# Mutations in a minibinder against a Streptomyces DUF7848 protein

The target is a DUF7848 domain-containing protein from Streptomyces.

Target sequence: MEIQITGIRKHVAECVTETAGKACGIRSSVWEAPTQLNHWIRAHAGETGHTKYKKHTEEPVSTSPKRAE

Starting binder sequence: SLFDRLSSNDKLDAIAFLASVAEEIGEELGEEEEAEKVVEALLKGMNIEAFKRFYKKHKKKSEEKAEKAVKKNMKAMMDESEEVKAVIKEILS

Co-folded model of the target and the binder:
């Protein structure tokens, strides 16, 4: 079985900063590239002072039989 | 302004879009220092007017490269609201 990439990667930024034990949890829109996530993170940090983030990436894949000899 | 009426989350998406456009225009036209100042103004103060001046100036230099940067970033924004799109189009007009 071979693994095939079957779709476009999806990228989302999430603020995971906790203040007074409560997580922020805000997320960016979905982007096809990670570059805009860095800008989103910087803008949110500048507005709020929040410092902890995650970037999420999804990559769709499928399996297929190996090629015939 | 239409930008000021956006929700806080939608403002961040718009700012991320505009910062990426400015960065790409600066890279394509060799104006990275000017573009960096505009990006900082956007990220730290949501200074849309700094972006508008930068965009109009460099669009006059190369309409093709400015439009390419806009199209690439619009395509990359996968789930934007129609309100965010409308505000971006107004800013770029």
């Amino acid at each position: 079985m071979e693994i095939q990439i079957t779709g476009i990667r999806k990228h989302v930024a999430e603020c995971v900063t906790e203040t007074a034990g409560k997580a922020c949890g805000i997320r960016s829109s979905v982007w096809e590239a990670p570059t805009q996530l860095n800008h989103w993170i910087r803008a949110h940090a500048g507005e709020t002072g929040h410092t902890k983030y995650k970037k999420h990436t999804e990559e769709p894949v499928s399996t297929s039989p190996k090629r015939a000899e | 302004s239409l930008f000021d009426r956006l929700s806080s989350n939608d403002k961040l998406d718009a700012i991320a879009f505009l910062a990426s456009v400015a960065e790409e225009i600066g890279e394509e036209l060799g104006e990275e220092e000017e573009a960096e100042k505009v990006v900082e103004a956007l990220l730290k103060g949501m200074n849309i007017e700094a972006f508008k001046r930068f965009y109009k100036k460099h669009k006059k230099k190369s309409e093709e490269k400015a439009e390419k940067a806009v199209k690439k970033n619009m395509k990359a924004m996968m789930d934007e609201s129609e309100e965010v799109k409308a505000v971006i189009k107004e800013i770029l007009s």

Every structure and every change in binding described here comes from computation, not from measurement.

## Binder helices 1 and 2

The first mutant, L43M in binder helix 2, is predicted to be tolerated, with binding about unchanged. Leu43 rests against His39, Arg42 and Ala43 on a target helix, and methionine covers the same residues. Elsewhere, binder Glu36 gains a salt bridge to target Arg42 and binder Met46 meets target Glu47, without a net benefit. One medium-sized hydrophobic side chain seems able to stand in for the other. The parent sequence, meaning the best design so far, keeps leucine.

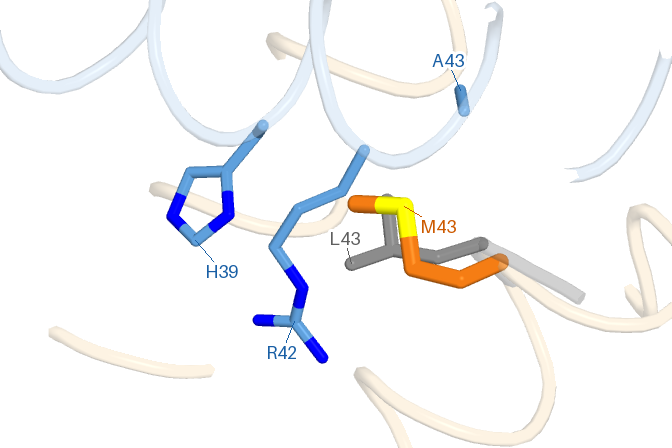
L43M, with the old side chain in gray, the new one in orange, and target His39, Arg42 and Ala43 in blue. Only one of the repeated predictions is pictured each time, with dashes for its possible hydrogen bonds; the discussion ignores those that don't recur across predictions.

With N9H, in binder helix 1, predicted affinity decreases. Asn9 lies against target Ile26 and hydrogen-bonds to the backbone of target Arg27. Histidine does the same, and binder Glu80 gains a hydrogen bond to target Ser29, so the contacts do not explain the loss. The larger ring may be harder to accommodate beside this target loop.

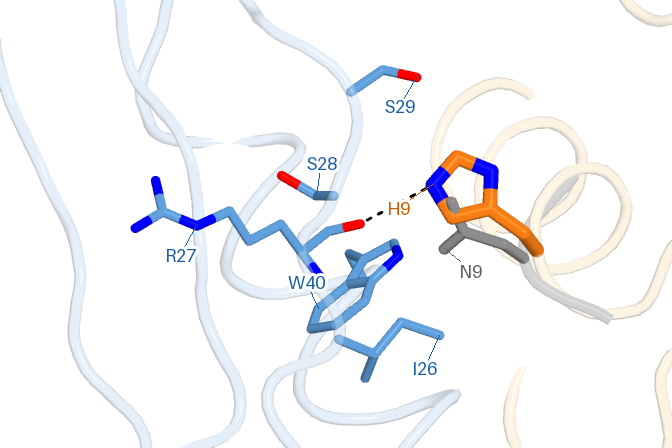
N9H beside target Ile26, Arg27, Ser28, Ser29 and Trp40.

L43F, back in helix 2, is predicted to be damaging. Where leucine sits against target His39, Arg42 and Ala43, phenylalanine cannot be placed reliably. Its large, rigid, nonpolar ring may fit this surface poorly, although there is no dependable structure to confirm that.

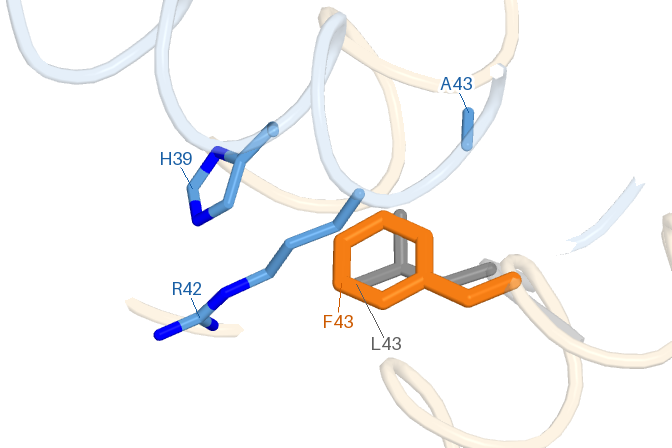
L43F with target His39, Arg42 and Ala43.

For F17H, in helix 1, the predicted effect is negative. Binder Phe17 leans on target Trp31, an aromatic pairing that can shield nonpolar surface from water. The arrangement with histidine is uncertain, but a smaller, more polar ring is plausibly a poorer partner for the tryptophan.

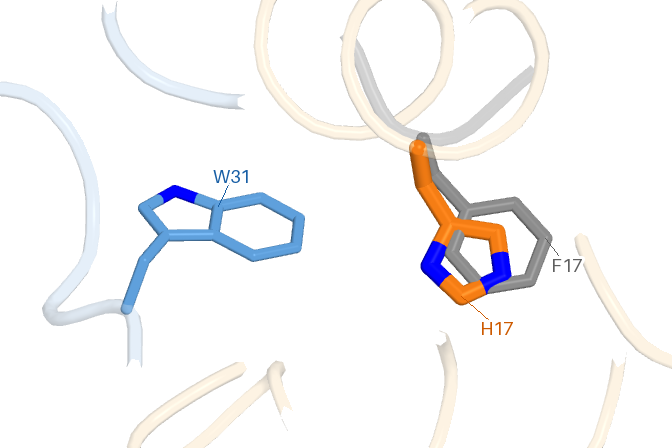
F17H next to target Trp31.

## The start of helix 1 and target Ile26

N9S is predicted to be advantageous, and this mutant becomes the parent sequence. Like asparagine, serine touches target Ile26 and hydrogen-bonds to the backbone of target Arg27. Since the partners are the same, any reason is an inference: a short hydroxyl side chain may make the bond with less crowding, which would also fit the result for histidine.

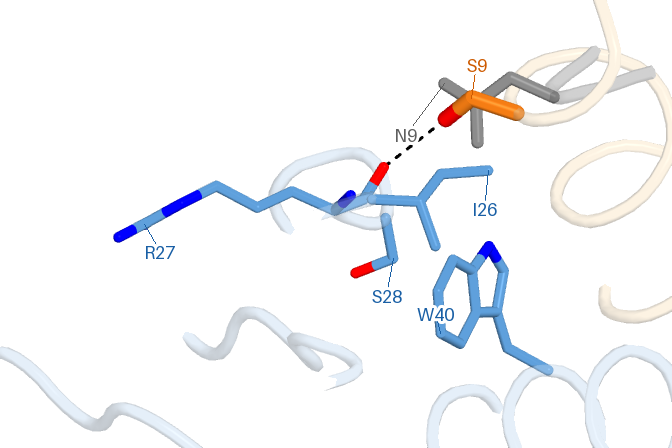
N9S among target Ile26, Arg27, Ser28 and Trp40.

At the neighboring position, S8T increases predicted affinity and is carried forward with Ser9. Binder Ser8 only grazes target Ile26, whereas threonine settles against it. Threonine keeps the hydroxyl and adds a methyl group, which probably gives the isoleucine some nonpolar surface to meet.

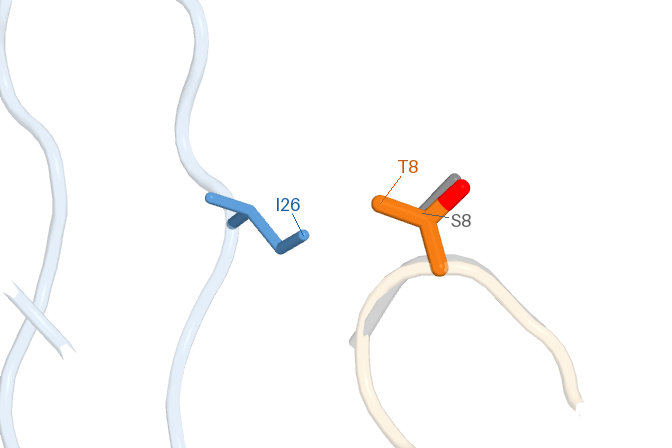
S8T next to target Ile26.

## The binder loops and the face of helix 1

D79M, in the loop after binder helix 4, has a negative predicted effect. Asp79 lies against target Ser29 and Val30, hydrogen-bonding to the serine and to the valine backbone. Methionine retains only the packing against Ser29, and a hydrogen bond from binder Glu23 to target His39 also disappears. The likely problem is that a thioether is a poor substitute for a carboxylate as a hydrogen-bond acceptor.

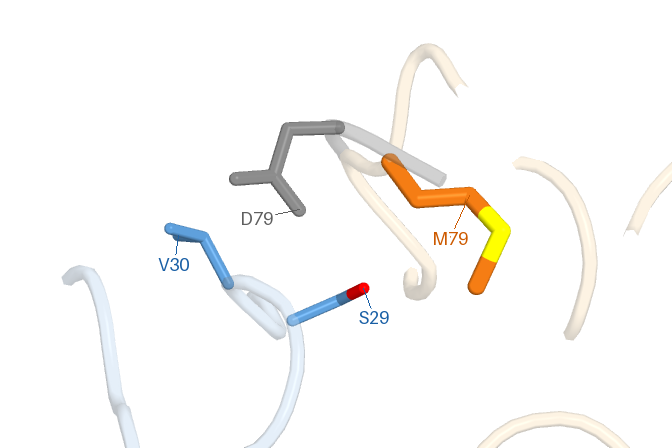
D79M with target Ser29 and Val30.

The helix 1 mutation A16I is predicted to be damaging. Binder Ala16 nestles among target Gln36, His39 and Trp40. Isoleucine keeps these neighbors and reaches target Trp31, while binder Glu36 gains a salt bridge to target Arg42. However, binder Thr8 and Ser9 both leave target Ile26, and Ser9 loses its bond to the target Arg27 backbone. Extra bulk here may lever the start of the helix away, so a local gain in contact can carry a distant cost.

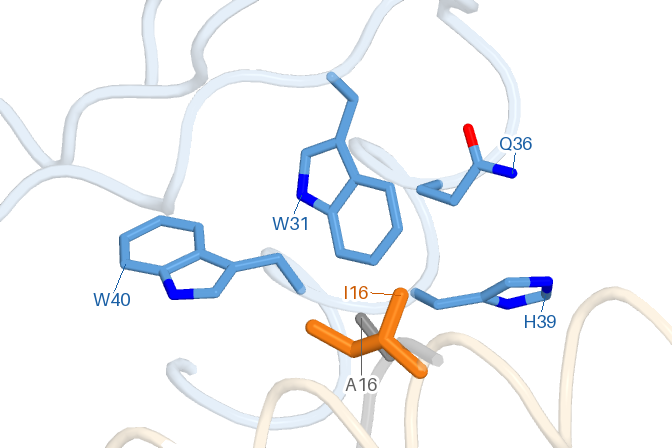
A16I among target Trp31, Gln36, His39 and Trp40.

With E80L, in the loop after helix 4, predicted affinity decreases sharply. Binder Glu80 only brushes target Ser29, and leucine makes no lasting contact. Binder Ser20 gains a hydrogen bond to target Gln36, but binder Thr8 and Ala16 lose touch with target Ile26 and Gln36, respectively. The local contacts do not account for so large an effect. Replacing a charge with a hydrophobic group may disturb the loop and the way the binder docks.

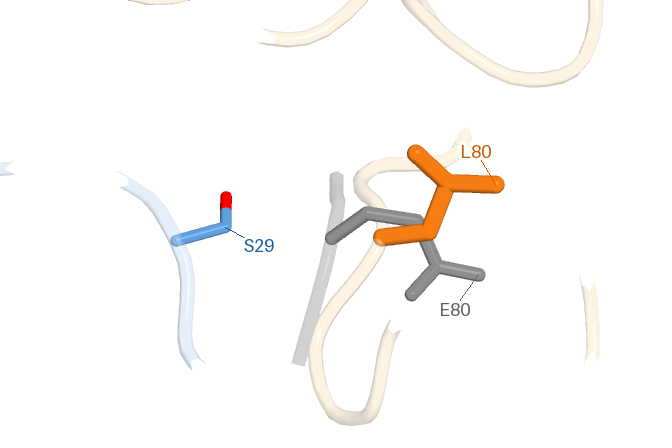
E80L near target Ser29.

L12R, in helix 1, is predicted to be severely damaging. Binder Leu12 fits against target Trp40, Ala43 and His44, whose rings and methyl group suit a nonpolar partner. No reliable placement emerges for arginine. Burying a long, charged side chain there would presumably strip away its water without adequate compensation.

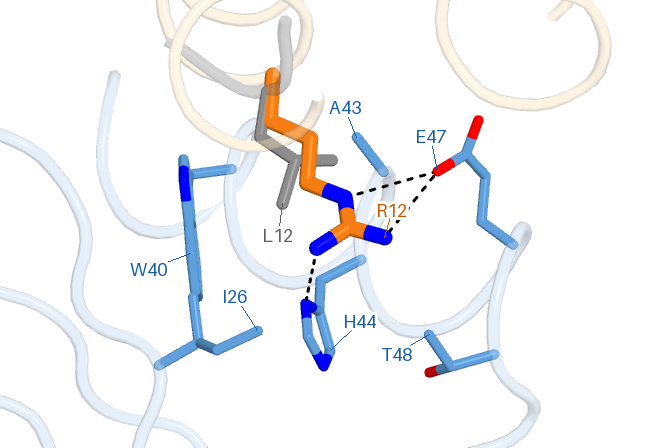
L12R with target Ile26, Trp40, Ala43, His44, Glu47 and Thr48.

M46Q, in the loop after helix 2, leaves predicted affinity about the same, and the parent sequence keeps methionine. Binder Met46 rests on target Glu47, whereas glutamine hydrogen-bonds to it. The two interactions appear to be of similar worth, perhaps because water competes for the new bond.

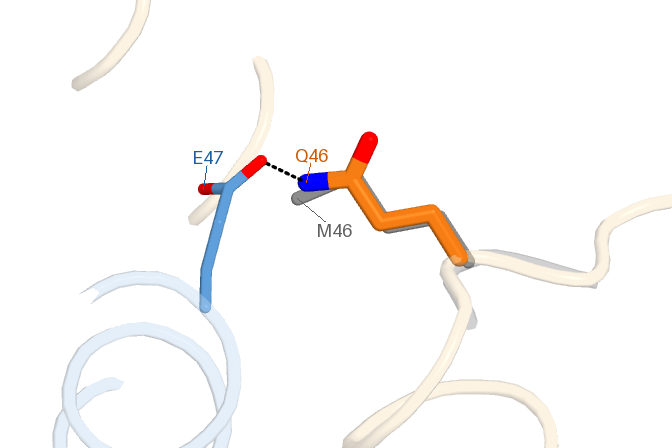
M46Q next to target Glu47.

## Along helix 1 and across to helix 2

For S9V, the predicted effect is negative. Valine still touches target Ile26, but it has no hydroxyl, and the hydrogen bond to the target Arg27 backbone is lost. Binder Thr8 also parts from Ile26. Taken with asparagine and histidine, this suggests that binder position 9 favors a side chain that is both small and able to hydrogen-bond.

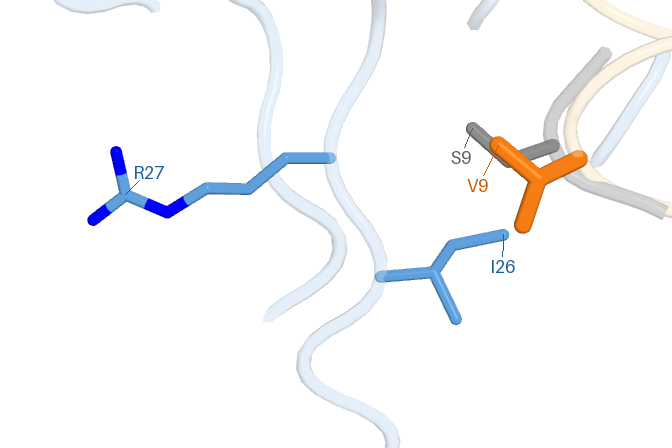
S9V beside target Ile26 and Arg27.

E27A, far along helix 1, is predicted to be tolerated. Neither glutamate nor alanine holds a steady contact with the target, which probably explains the indifference. Elsewhere, binder Asp13 gains a hydrogen bond to target Trp31, and binder Asp79 loses its bond to target Ser29. With no net gain, the parent sequence retains Glu27.

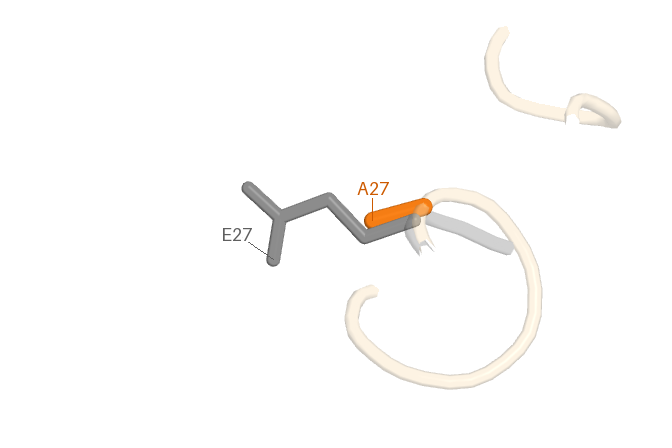
E27A, with no target residue close enough to be drawn.

D13Y, also in helix 1, brings a large decrease in predicted affinity. Binder Asp13 sits against target Ser29 and hydrogen-bonds to both its side chain and its backbone. Tyrosine's position is too uncertain to interpret, but a bulky phenol is unlikely to reproduce the grip of a compact carboxylate.

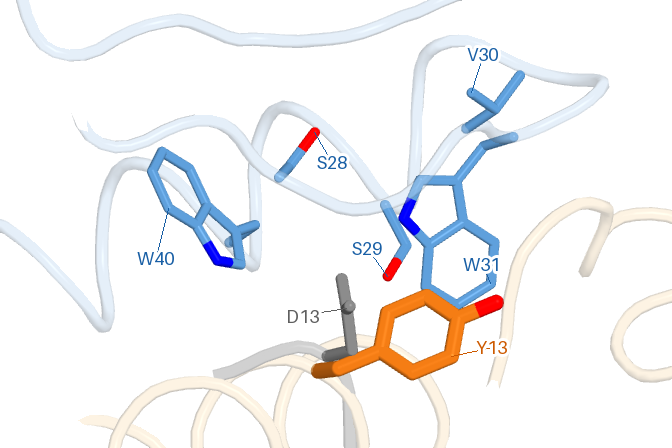
D13Y with target Ser28, Ser29, Val30, Trp31 and Trp40.

The T8N mutation is predicted to be damaging. Asparagine gives up threonine's contact with target Ile26 and hydrogen-bonds to target Glu47 instead. Serine and asparagine both engage Ile26 less than threonine does, and both fare worse, so nonpolar packing seems to matter more here than a new polar bond.

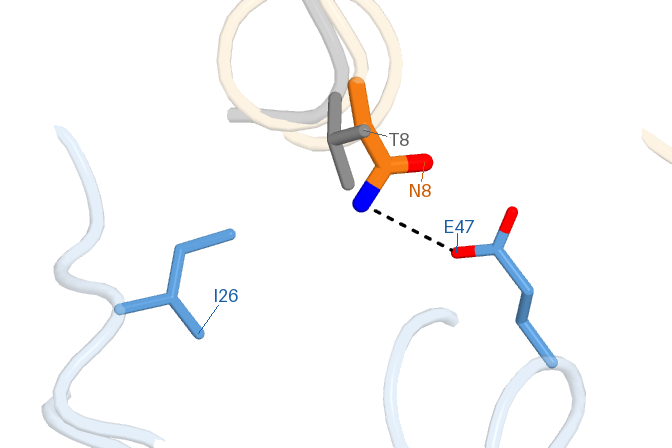
T8N with target Ile26 and Glu47.

With D13T, predicted affinity decreases. Threonine keeps a hydrogen bond to target Ser29 and touches target Trp31, and binder Ser20 gains a bond to target His39. But aspartate's packing against Ser29 and its bond to that backbone are gone, and binder Thr8 and Ser9 lose their hold on the target loop at Ile26 and Arg27. Aspartate therefore seems to help seat the whole start of the helix.

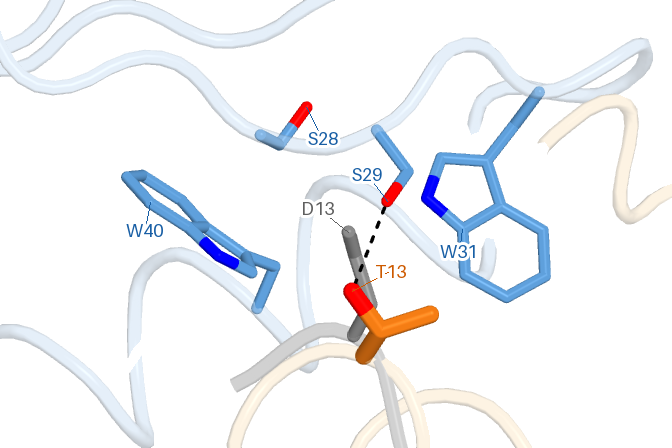
D13T among target Ser28, Ser29, Trp31 and Trp40.

L43H, in helix 2, has a positive predicted effect and enters the parent sequence. Histidine preserves leucine's packing against target His39, Arg42 and Ala43 and adds a hydrogen bond to His39. Binder Ile15 also comes to rest on target Ala43. Because methionine is neutral and phenylalanine is unfavorable, the benefit probably comes from a compact ring that can hydrogen-bond, rather than from aromatic character alone.

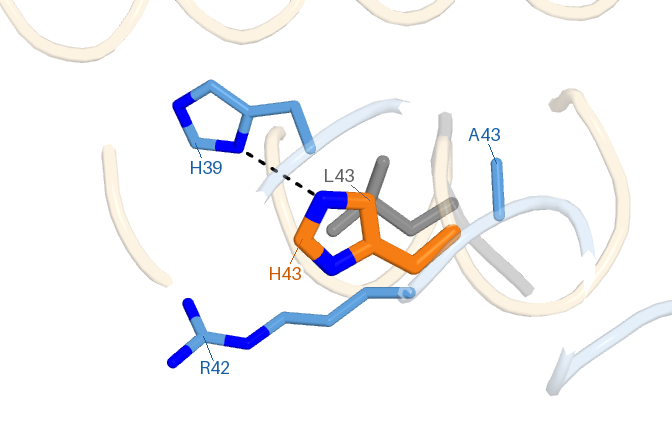
L43H with target His39, Arg42 and Ala43.

## The whole interface

The best design combines S8T, N9S and L43H. Its predicted binding is far better than that of the starting sequence, and its interface is modelled with confidence.

Final binder sequence: SLFDRLSTSDKLDAIAFLASVAEEIGEELGEEEEAEKVVEALHKGMNIEAFKRFYKKHKKKSEEKAEKAVKKNMKAMMDESEEVKAVIKEILS

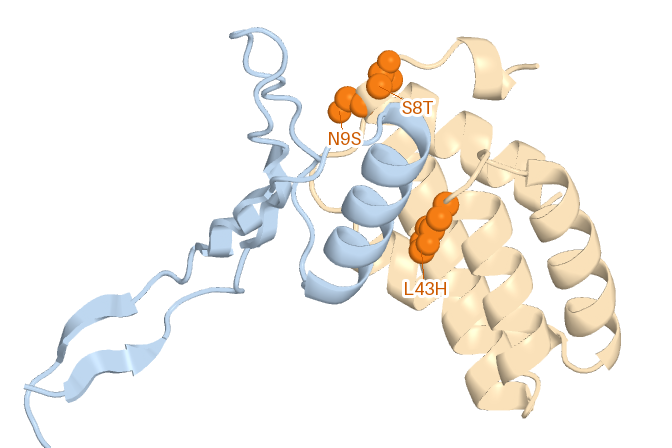
The final complex, with the target in pale blue, the binder in pale orange, and the side chains changed by S8T, N9S and L43H as orange spheres.

Against the target helix, the predictions favor a closely fitted, mostly nonpolar face: leucine at binder position 12, a small alanine at 16, and support from binder Ile15 and Ala19. Binder position 43 does best with histidine, which both packs and hydrogen-bonds to target His39. Binder Glu23 and Asn73 add bonds to target His39 and Gln36, though neither is varied here.

Along the target loop, the predictions favor short side chains: binder Thr8 to meet target Ile26, and binder Ser9 and Asp13 to bond to the target backbone. Binder Ala76, Met77 and Met78, also unvaried, supply backbone pairing and packing around target Val30 to Glu32. Binder Phe17, Asp79 and Glu80 are each preferred to the one replacement tried, although none holds a steady target contact in the final model. Binder positions 27 and 46 accept alanine and glutamine, respectively.

The predictions weigh most heavily against arginine at binder position 12, tyrosine at 13 and leucine at 80. They also disfavor extra bulk at 9 and 16, phenylalanine at 43, and mutations that gain a contact while loosening the start of helix 1 from the target loop.